User: The target is xyloglucan-specific endo-beta-1,4-glucanase 1 from Phytophthora nicotianae.

Target sequence: GEYCGQWDWAKSTQYTVYNNLWNKNAAASGSQCTGVDKISGSTIGWHTSYTWTGGAATEVKSYSNAALIFSPKQIKNIKTIPTKMKYSYSHSSGTFVADVSYDLFTSSTATGKNEYEIMIWLAAYGGAGPISSTGKAIATVTIGSNSFKLYKGPNGSTTVFSFVATKTITNFTADLQKFLTYLVNSQGLPSSQYLITLEAGTEPFVGTNAKMTVSSYSAAVN

Starting minibinder: MRPLNLSEEEAERKARAIIEDQIEEFRKQKDENGEYISPREAIREALEAQKDRLEHNPQLFRQAPELGEELLKQLERRLDQ

Structure prediction before any mutation:
């Protein structure tokens, strides 16, 4: 079924799929509903549909996402993080600003507060941009068959790294450990940090009759 | 350009708006006797819902942890009045 409440979610064995309309009051009007479409083994299909009107086009309204259920693990002890994500996005004509992204959080303890946020943007529609101290990428990195511009900036007390794909990716296969080890080796991320959150979804800023359909999503932390 | 984390003032303002919406929604409901829920009972229901969310779904507020804690704080304050 579908759920439209600000904090509603549906939980399965391996994923919790959140509506997560955490910042809906930044919009003049709108709504968003999320639903799980299919579960087959470790693979989930889901969707989120919304209209967000008014407010600043630079202000995120929500982050509907599939969150992996896993036990926190130190980056240095992670062997692989295999993931696949296939999705499509439709919307009515007019202004449309959104990203499609993974959102990972780490902490110095398994139960601690966020210290680092690592985002991997598969798409940046309508001029959406990541958090950046300078407004400029600090590196361009090839991981697997894809090129990413890397941005860095603070978000409160957290440090945010955002890998933004240079071309929109709608059928993504990767080992996310490669992103984390790049940051460990090149950007000062401590390998002792625990990965505590792994999510994938969409951050809408503005859109009318917009819908992201995730036809296939899987992730694991090995 | 994704906005930075919520300032203390912004988190307080957003929490206030969310709580007022929640209380209004609870007050539209009728209890088992067909009576509308009082404003104080609506605050109590909203507080219990927030406690449940923080206890059983801590990941829910990871995008705005200051907001999750501020919601709890403000609901407790309102019930004390």
């Amino acid at each position: 079924g579908e759920y439209c409440g600000q904090w509603d979610w549906a939980k399965s064995t391996q994923y919790t799929v959140y509506n997560n309309l955490w910042n809906k009051n930044a919009a003049a009007s709108g709504s968003q509903c999320t639903g799980v479409d299919k579960i087959s083994g470790s693979t989930i299909g889901w969707h989120t549909s919304y209209t967000w009107t008014g407010g600043a086009a630079t202000e995120v309204k929500s982050y509907s996402n599939a969150a992996l259920i896993f036990s926190p693990k130190q980056i240095k002890n992670i062997k692989t993080i295999p993931t696949k994500m296939k999705y499509s996005y439709s919307h009515s004509s007019g202004t449309f600003v959104a990203d499609v992204s993974y959102d990972l959080f780490t902490s110095s303890t398994a139960t601690g507060k966020n210290e680092y946020e690592i985002m991997i943007w598969l798409a940046a529609y309508g001029g959406a941009g990541p958090i950046s101290s300078t407004g400029k990428a600090i590196a361009t990195v090839t991981i697997g068959s894809n090129s990413f511009k890397l941005y860095k900036g603070p978000n409160g007390s957290t440090t945010v790294f955002s890998f933004v794909a240079t071309k929109t990716i709608t059928n993504f296969t990767a080992d996310l450990q490669k992103f984390l080890t790049y940051l460990v080796n090149s950007q000062g991320l401590p390998s002792s940090q625990y990965l505590i959150t792994l999510e994938a979804g969409t951050e809408p800023f503005v859109g009318t009759n917009a819908k992201m359909t995730v036809s296939s999503y899987s992730a694991a932390v090995n | 350009m994704r906005p930075l984390n919520l300032s203390e003032e912004e988190a307080e303002r957003k929490a206030r708006a969310i709580i007022e919406d929640q209380i209004e929604e609870f007050r539209k409901q009728k209890d088992e006797n067909g009576e509308y829920i009082s404003p104080r009972e609506a605050i109590r229901e909203a507080l219990e819902a927030q406690k449940d969310r923080l206890e059983h779904n801590p990941q829910l507020f990871r995008q705005a942890p200051e907001l999750g804690e501020e919601l709890l704080k403000q609901l407790e304050r309102r019930l004390d009045q």

Every structure and binding outcome here comes from computation, not experiment.

In the first round, is the binder's R2→N/Q63→Y variant expected to bind the target worse?

Model: Yes, it is predicted to bind worse. One loop position loses its positive charge, and another trades an amide for an aromatic ring. Neither design has a reliable placement on the target, so contacts cannot explain the drop. The start remains the parent sequence, the best so far and the base for further mutations.

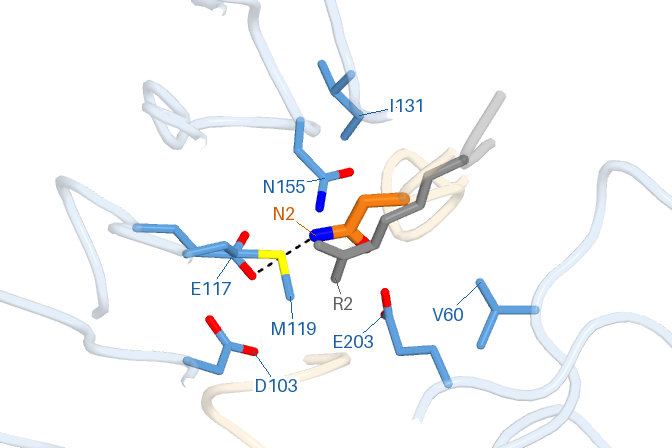
Binder R2→N, with the old side chain gray, the new one orange, and target residues including V60, E117 and E203 blue. Throughout, dashed lines are the polar contacts of just the one model drawn; the description keeps to bonds found in a majority of the models.

User: Does R2→S/A17→T strengthen binding?

Model: No, predicted binding gets weaker. Serine shortens and neutralizes the binder's loop residue 2, while threonine adds a beta branch, generally unfavorable in helices, to helix 1. The binding mode remains uncertain, and either mutation could be responsible.

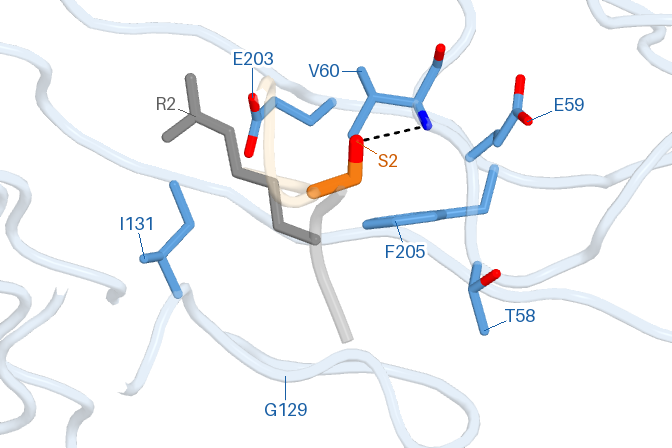
Binder R2→S with target T58, E59, V60 and E203.

User: True or false: N5→D/R53→G would cost the binder some binding.

Model: True, the prediction is a loss. A loop amide becomes an acid, and helix 2 exchanges arginine for glycine. Glycine might loosen that helix, but there is no dependable complex to check this against.

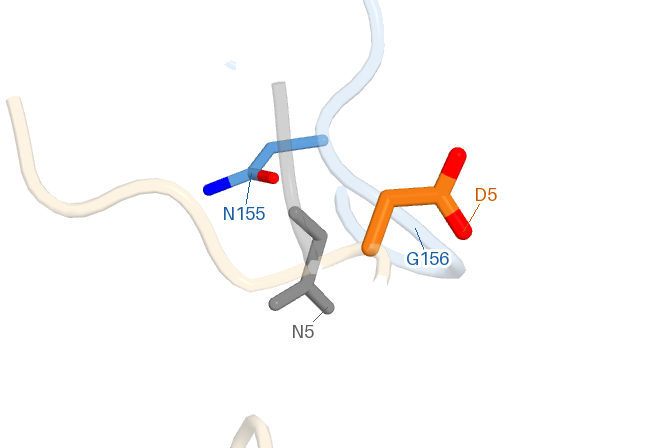
Binder N5→D with target N155 and G156.

User: Does N5→D/E45→R reduce how well the binder holds on?

Model: Yes, the modelled hold is reduced. The same loop aspartate now accompanies a negative-to-positive swap in helix 2. Their effects cannot be separated, and their target partners are unresolved.

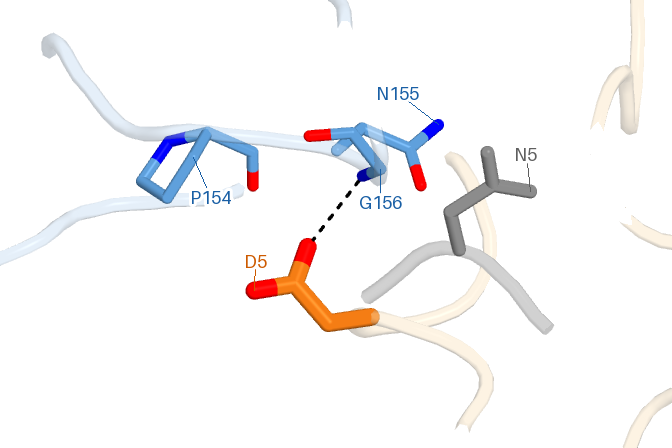
Binder N5→D with target P154, N155 and G156.

User: Is L60→W/R62→S predicted to strengthen or weaken binding?

Model: It is predicted to weaken it. One binder loop gains a bulky indole and loses a long, charged side chain. How that loop meets the target is unclear both before and after.

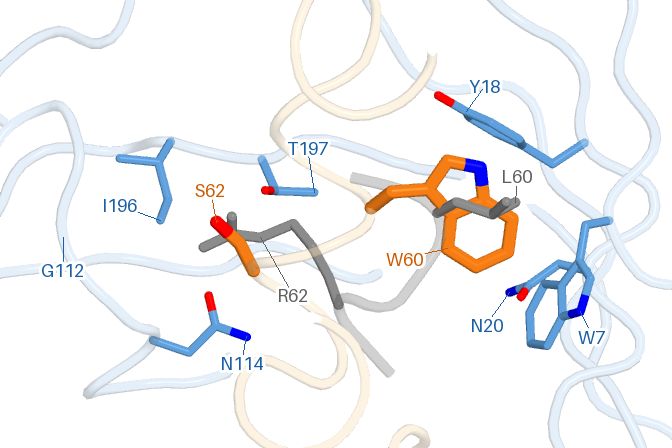
Binder L60→W/R62→S with target W7, Y18, N114 and T197.

User: Is R62→F alone going to bind worse?

Model: Yes, its computed binding is worse. In this sequence, loop position 62 fares less well with a hydrophobic ring than with arginine, although no trustworthy contacts show why.

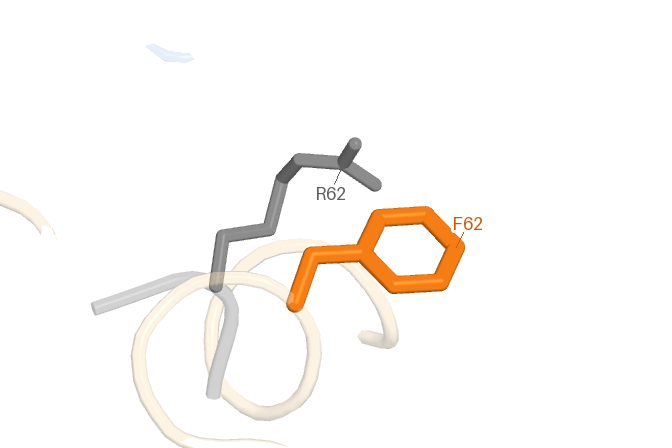
Binder R62→F, with the old binder laid onto the new pose and no target residue close enough to draw.

User: Does I18→L/A64→I strengthen binding?

Model: No, predicted binding stays about the same. Binder position 18 in helix 1 and position 64 in a loop both remain hydrophobic, which may make the pair tolerable. Placement is still uncertain, and the parent sequence stays.

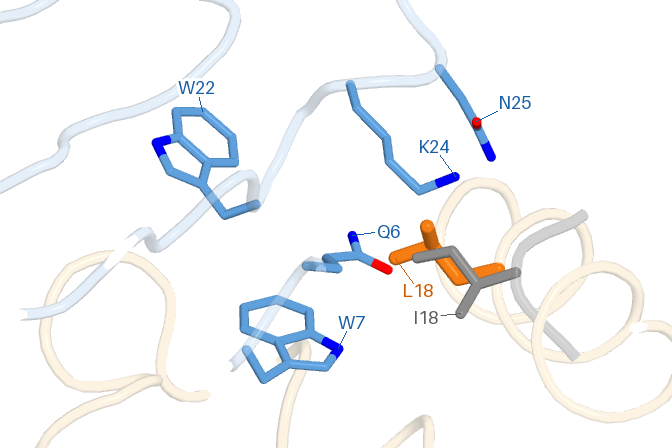
Binder I18→L with target Q6, W7 and W22.

User: True or false: I18→K would cost some binding.

Model: True, binding is predicted to fall. Lysine puts a charge where the previous round's leucine preserves a hydrocarbon side chain. This suggests that the helix position prefers nonpolar chemistry, an inference without a settled interface behind it.

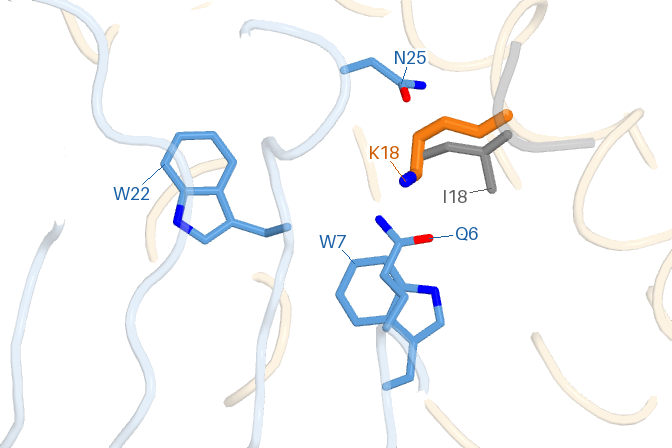
Binder I18→K with target Q6, W7, W22 and N25.

User: Does P3→G/F61→P reduce the binder's hold?

Model: Yes, the expected hold is reduced. One binder loop gains flexibility, while another loses an aromatic ring and takes on proline's backbone constraint. With no reliable arrangement on the target, the cause stays open.

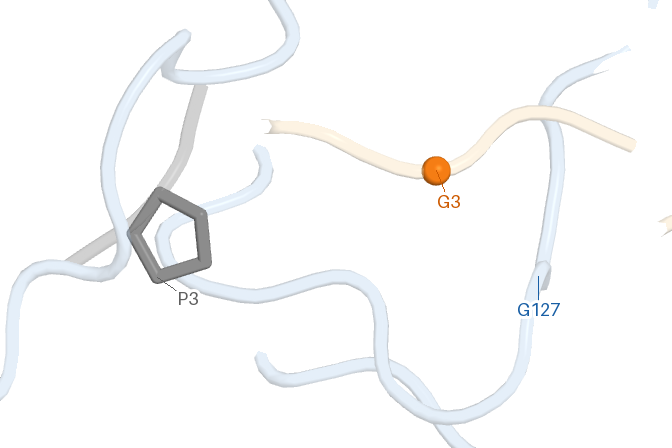
Binder P3→G with target G127, the old binder laid onto the new pose.

User: Is P3→G/N5→D predicted to strengthen or weaken binding?

Model: Neither; predicted binding stays about the same. The binder's N-terminal loop becomes more flexible and more negative without settling into a clear binding mode. The start is still the parent sequence.

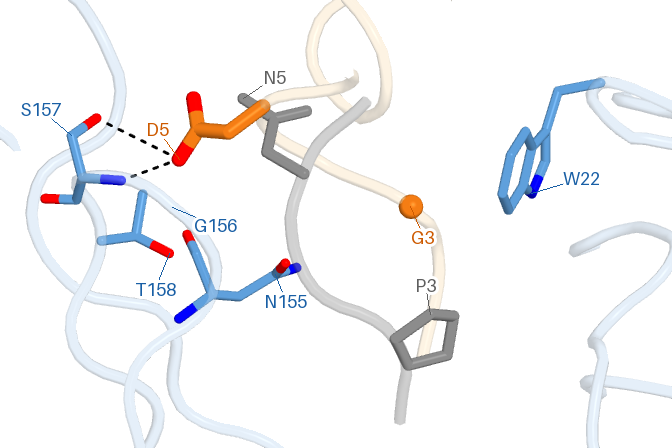
Binder P3→G/N5→D with target W22, N155 and G156, the old binder laid onto the new pose.

User: Is the N57→H/Q59→N variant going to bind worse?

Model: No, it is predicted to bind far better, and it becomes the parent sequence. The binder now has a well-defined placement. Its loop residue H57 rests against target W9 and Y18 and hydrogen bonds to Y18. Binder N59 also lies against that tyrosine and hydrogen bonds to target T197.

Histidine offers a flat ring with polar atoms, plausibly suiting this aromatic patch, and the shorter amide may fit well beside it. The gain belongs to the pair, since neither is tried alone.

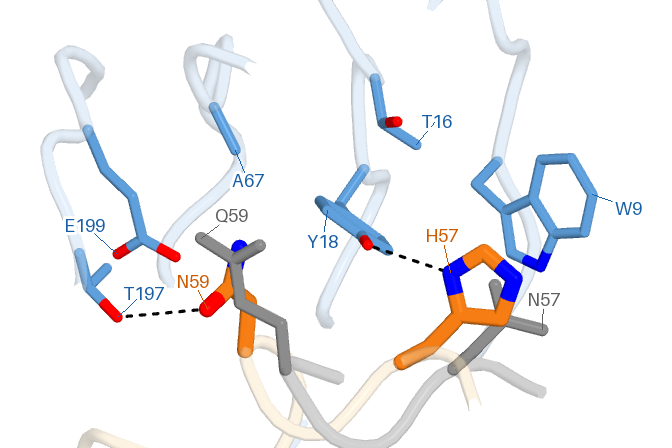
Binder N57→H/Q59→N with target W9, Y18, T197 and E199.

User: Does K14→S strengthen binding?

Model: No, computed binding stays about the same, so lysine is kept. In helix 1, binder K14 hydrogen bonds to target N23 and forms a salt bridge with target E59. Serine instead hydrogen bonds to target N25, suggesting that the long reach and charge are dispensable here.

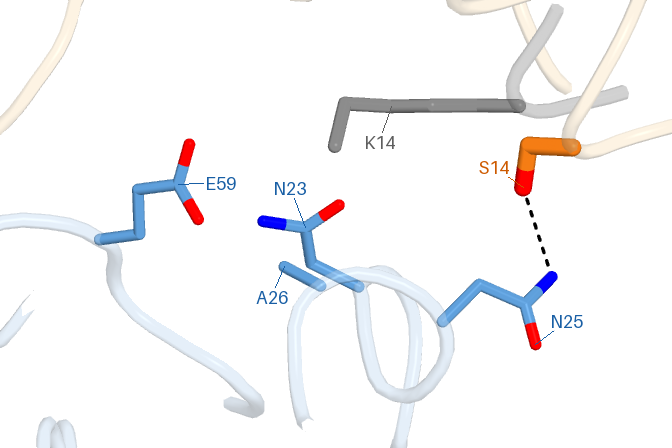
Binder K14→S with target N23, N25 and E59.

User: True or false: Q22→W/E69→Q would cost some binding.

Model: True, and the predicted loss is large. In helix 1, binder Q22 only grazes target W7, whereas tryptophan presses against it. In helix 3, neutralizing binder E69 removes a salt bridge to target K113. Elsewhere, binder R62 loses its packing with target I196, and binder Q63 its hydrogen bond to target E199. These losses may outweigh the added aromatic contact, but neither mutation can be blamed alone.

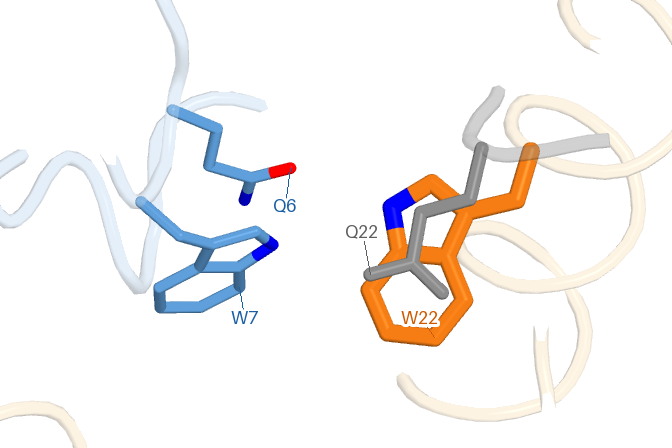
Binder Q22→W with target Q6 and W7.

User: Does L4→Y/R53→V reduce the binder's hold?

Model: Yes, the predicted hold is greatly reduced. In the parent sequence, loop residue L4 nestles against target I131 and N155, and R53 in helix 2 lies against target W7. The variant no longer has a reliable placement. Tyrosine may be too bulky, or valine too short and poorly suited to the helix.

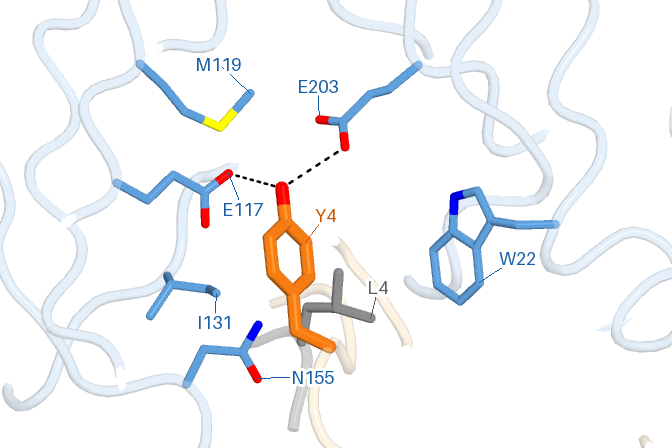
Binder L4→Y with target W22, I131 and N155.

User: Is Q22→E/R62→F predicted to strengthen or weaken binding?

Model: It is predicted to strengthen it, and both mutations enter the parent sequence. Binder E22 makes no persistent target contact. Binder R62 had packing with target F105 and I196 and hydrogen bonds to target N114 and T197; phenylalanine gives up those bonds and sits against F105, N114 and T197. Nearby, binder N59 switches its hydrogen bonding from target T197 to Y18 and E199.

A ring plausibly suits target F105. Yet R62→F alone lowers predicted binding in the starting sequence, so any benefit appears to depend on the remodelled loop or on binder E22.

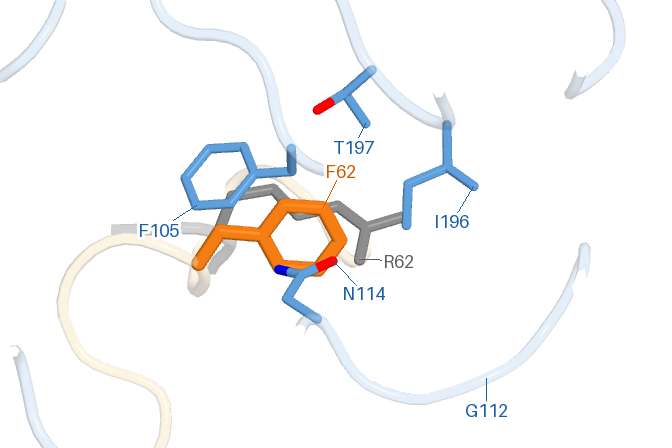
Binder R62→F with target F105, N114, I196 and T197.

User: Is the N59→Q/D80→N variant going to bind worse?

Model: No, it is predicted to bind about equally, and the parent sequence stays. Glutamine at binder position 59 keeps the hydrogen bond to target Y18 but loses the packing there and the bond to target E199. Binder position 80, in helix 3, has no lasting target contact either way. Asparagine at 59 therefore seems replaceable in this setting.

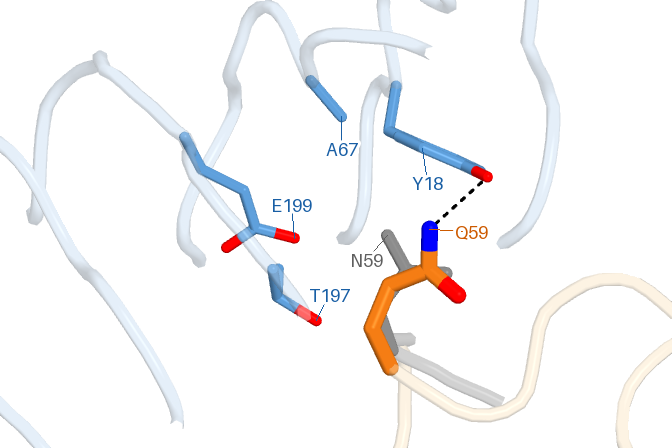
Binder N59→Q with target Y18, T197 and E199.

User: Does L60→F/Q63→N strengthen binding?

Model: No, modelled binding stays about the same, and neither is kept. Binder F60 retains leucine's contacts with target W7, Y18 and N20 and adds W9. Binder N63 still touches target W22 but loses glutamine's hydrogen bonds to target W22, E203 and N155, along with packing against target Y63. Gains and losses within this loop may cancel.

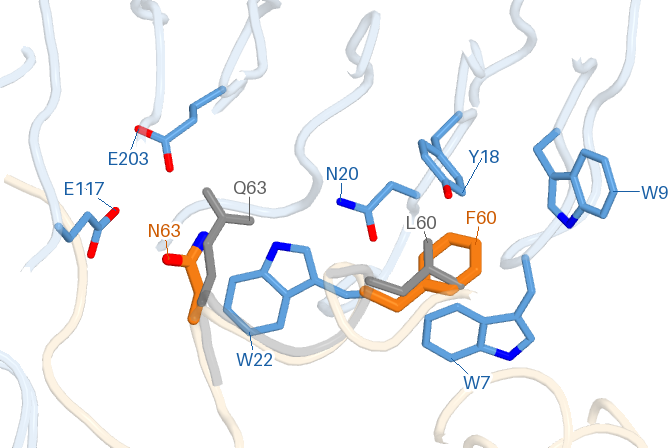
Binder L60→F/Q63→N with target W7, W9, Y18, W22 and E203.

User: True or false: P3→G alone would cost some binding.

Model: False; it gains predicted binding and becomes the parent sequence. Proline only brushes target N155, whereas binder G3 makes a backbone-to-backbone hydrogen bond with target T58. Binder R2 gains a similar bond with target V60 and settles against target M119 and W121.

Glycine has the backbone NH and flexibility that proline lacks, which probably lets this loop align with the target's. Earlier pairs containing P3→G show no gain, perhaps because of their partner mutations or the unsettled interface.

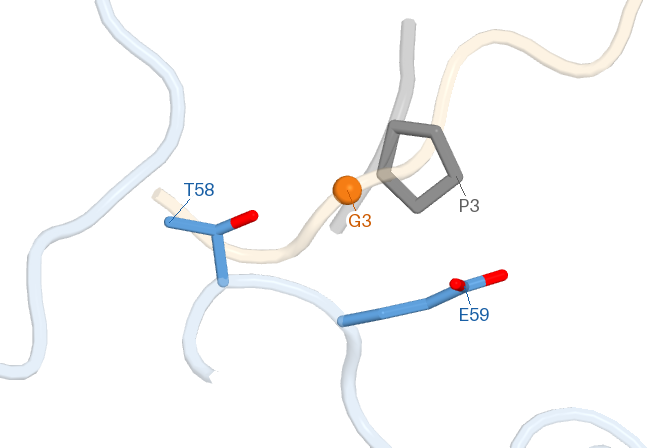
Binder P3→G with target T58 and E59.

User: Does R53→M/N59→Q reduce the binder's hold?

Model: Yes, the computed hold falls sharply. Binder M53 still contacts target W7, and binder Q59 keeps the hydrogen bond to target Y18 while losing that to E199. Farther away, binder R2 loses its backbone bond and packing with target V60 and its salt bridge to target E117.

Since N59→Q is tolerated alongside D80→N, the loss may come from methionine or from this particular combination. The local contacts do not explain its size.

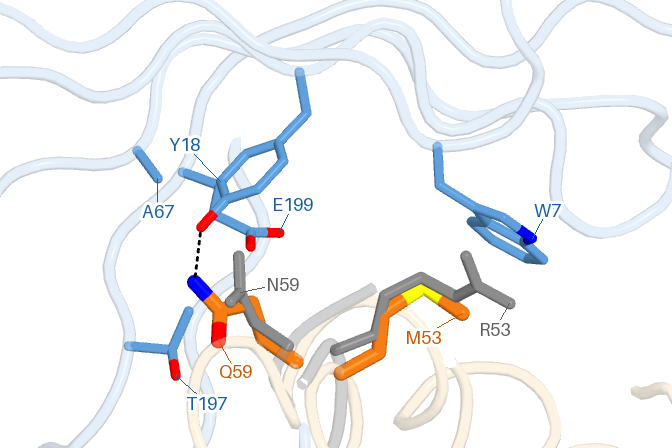
Binder R53→M/N59→Q with target W7, Y18, T197 and E199.

User: Which design ranks best overall?

Model: The one carrying P3→G/Q22→E/N57→H/Q59→N/R62→F, which has a confidently modelled interface and far better predicted binding than the start.

Final sequence: MRGLNLSEEEAERKARAIIEDEIEEFRKQKDENGEYISPREAIREALEAQKDRLEHHPNLFFQAPELGEELLKQLERRLDQ

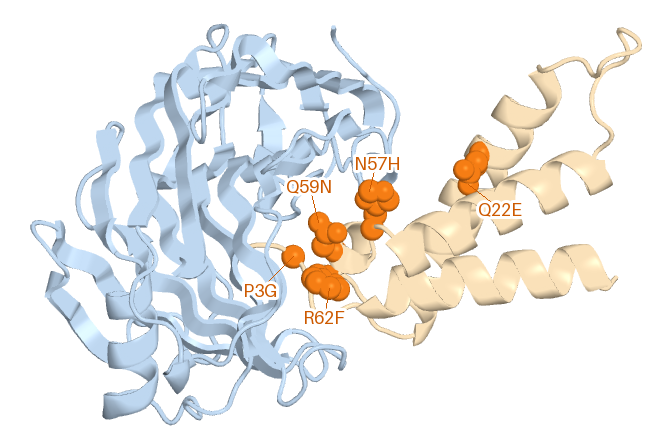
The whole final complex, with the target pale blue, the binder pale orange, and side chains that differ from the start as orange spheres.

User: What does this target want from a binder?

Model: The predictions favor a loop that covers the target's aromatic residues while supplying hydrogen bonds. That means a polar ring at binder position 57 for target W9 and Y18, an amide at 59 for target Y18, and leucine or phenylalanine at 60 for target W7 and Y18. In that setting, binder F62 meets target F105, and binder Q63 bonds to target W22, D103 and E203. Binder I18, F61 and R53 add packing around target W7.

At the binder's N-terminus, they favor R2, whose long, positive side chain reaches target E117 and E203, and G3, whose backbone pairs with target T58. Binder L4 supplies aliphatic packing against target W22 and I131, while the amide of binder N5 bonds to the target backbone at P154 and G156.

They disfavor lysine at binder position 18. Every variant replacing binder R2, L4, R53 or F61 also has weaker predicted binding, as does Q22→W/E69→Q, although all of these involve paired mutations. The predictions thus favor keeping those residues and judging each mutation in its current sequence, since a change that fares poorly in one setting can belong to a better design in another.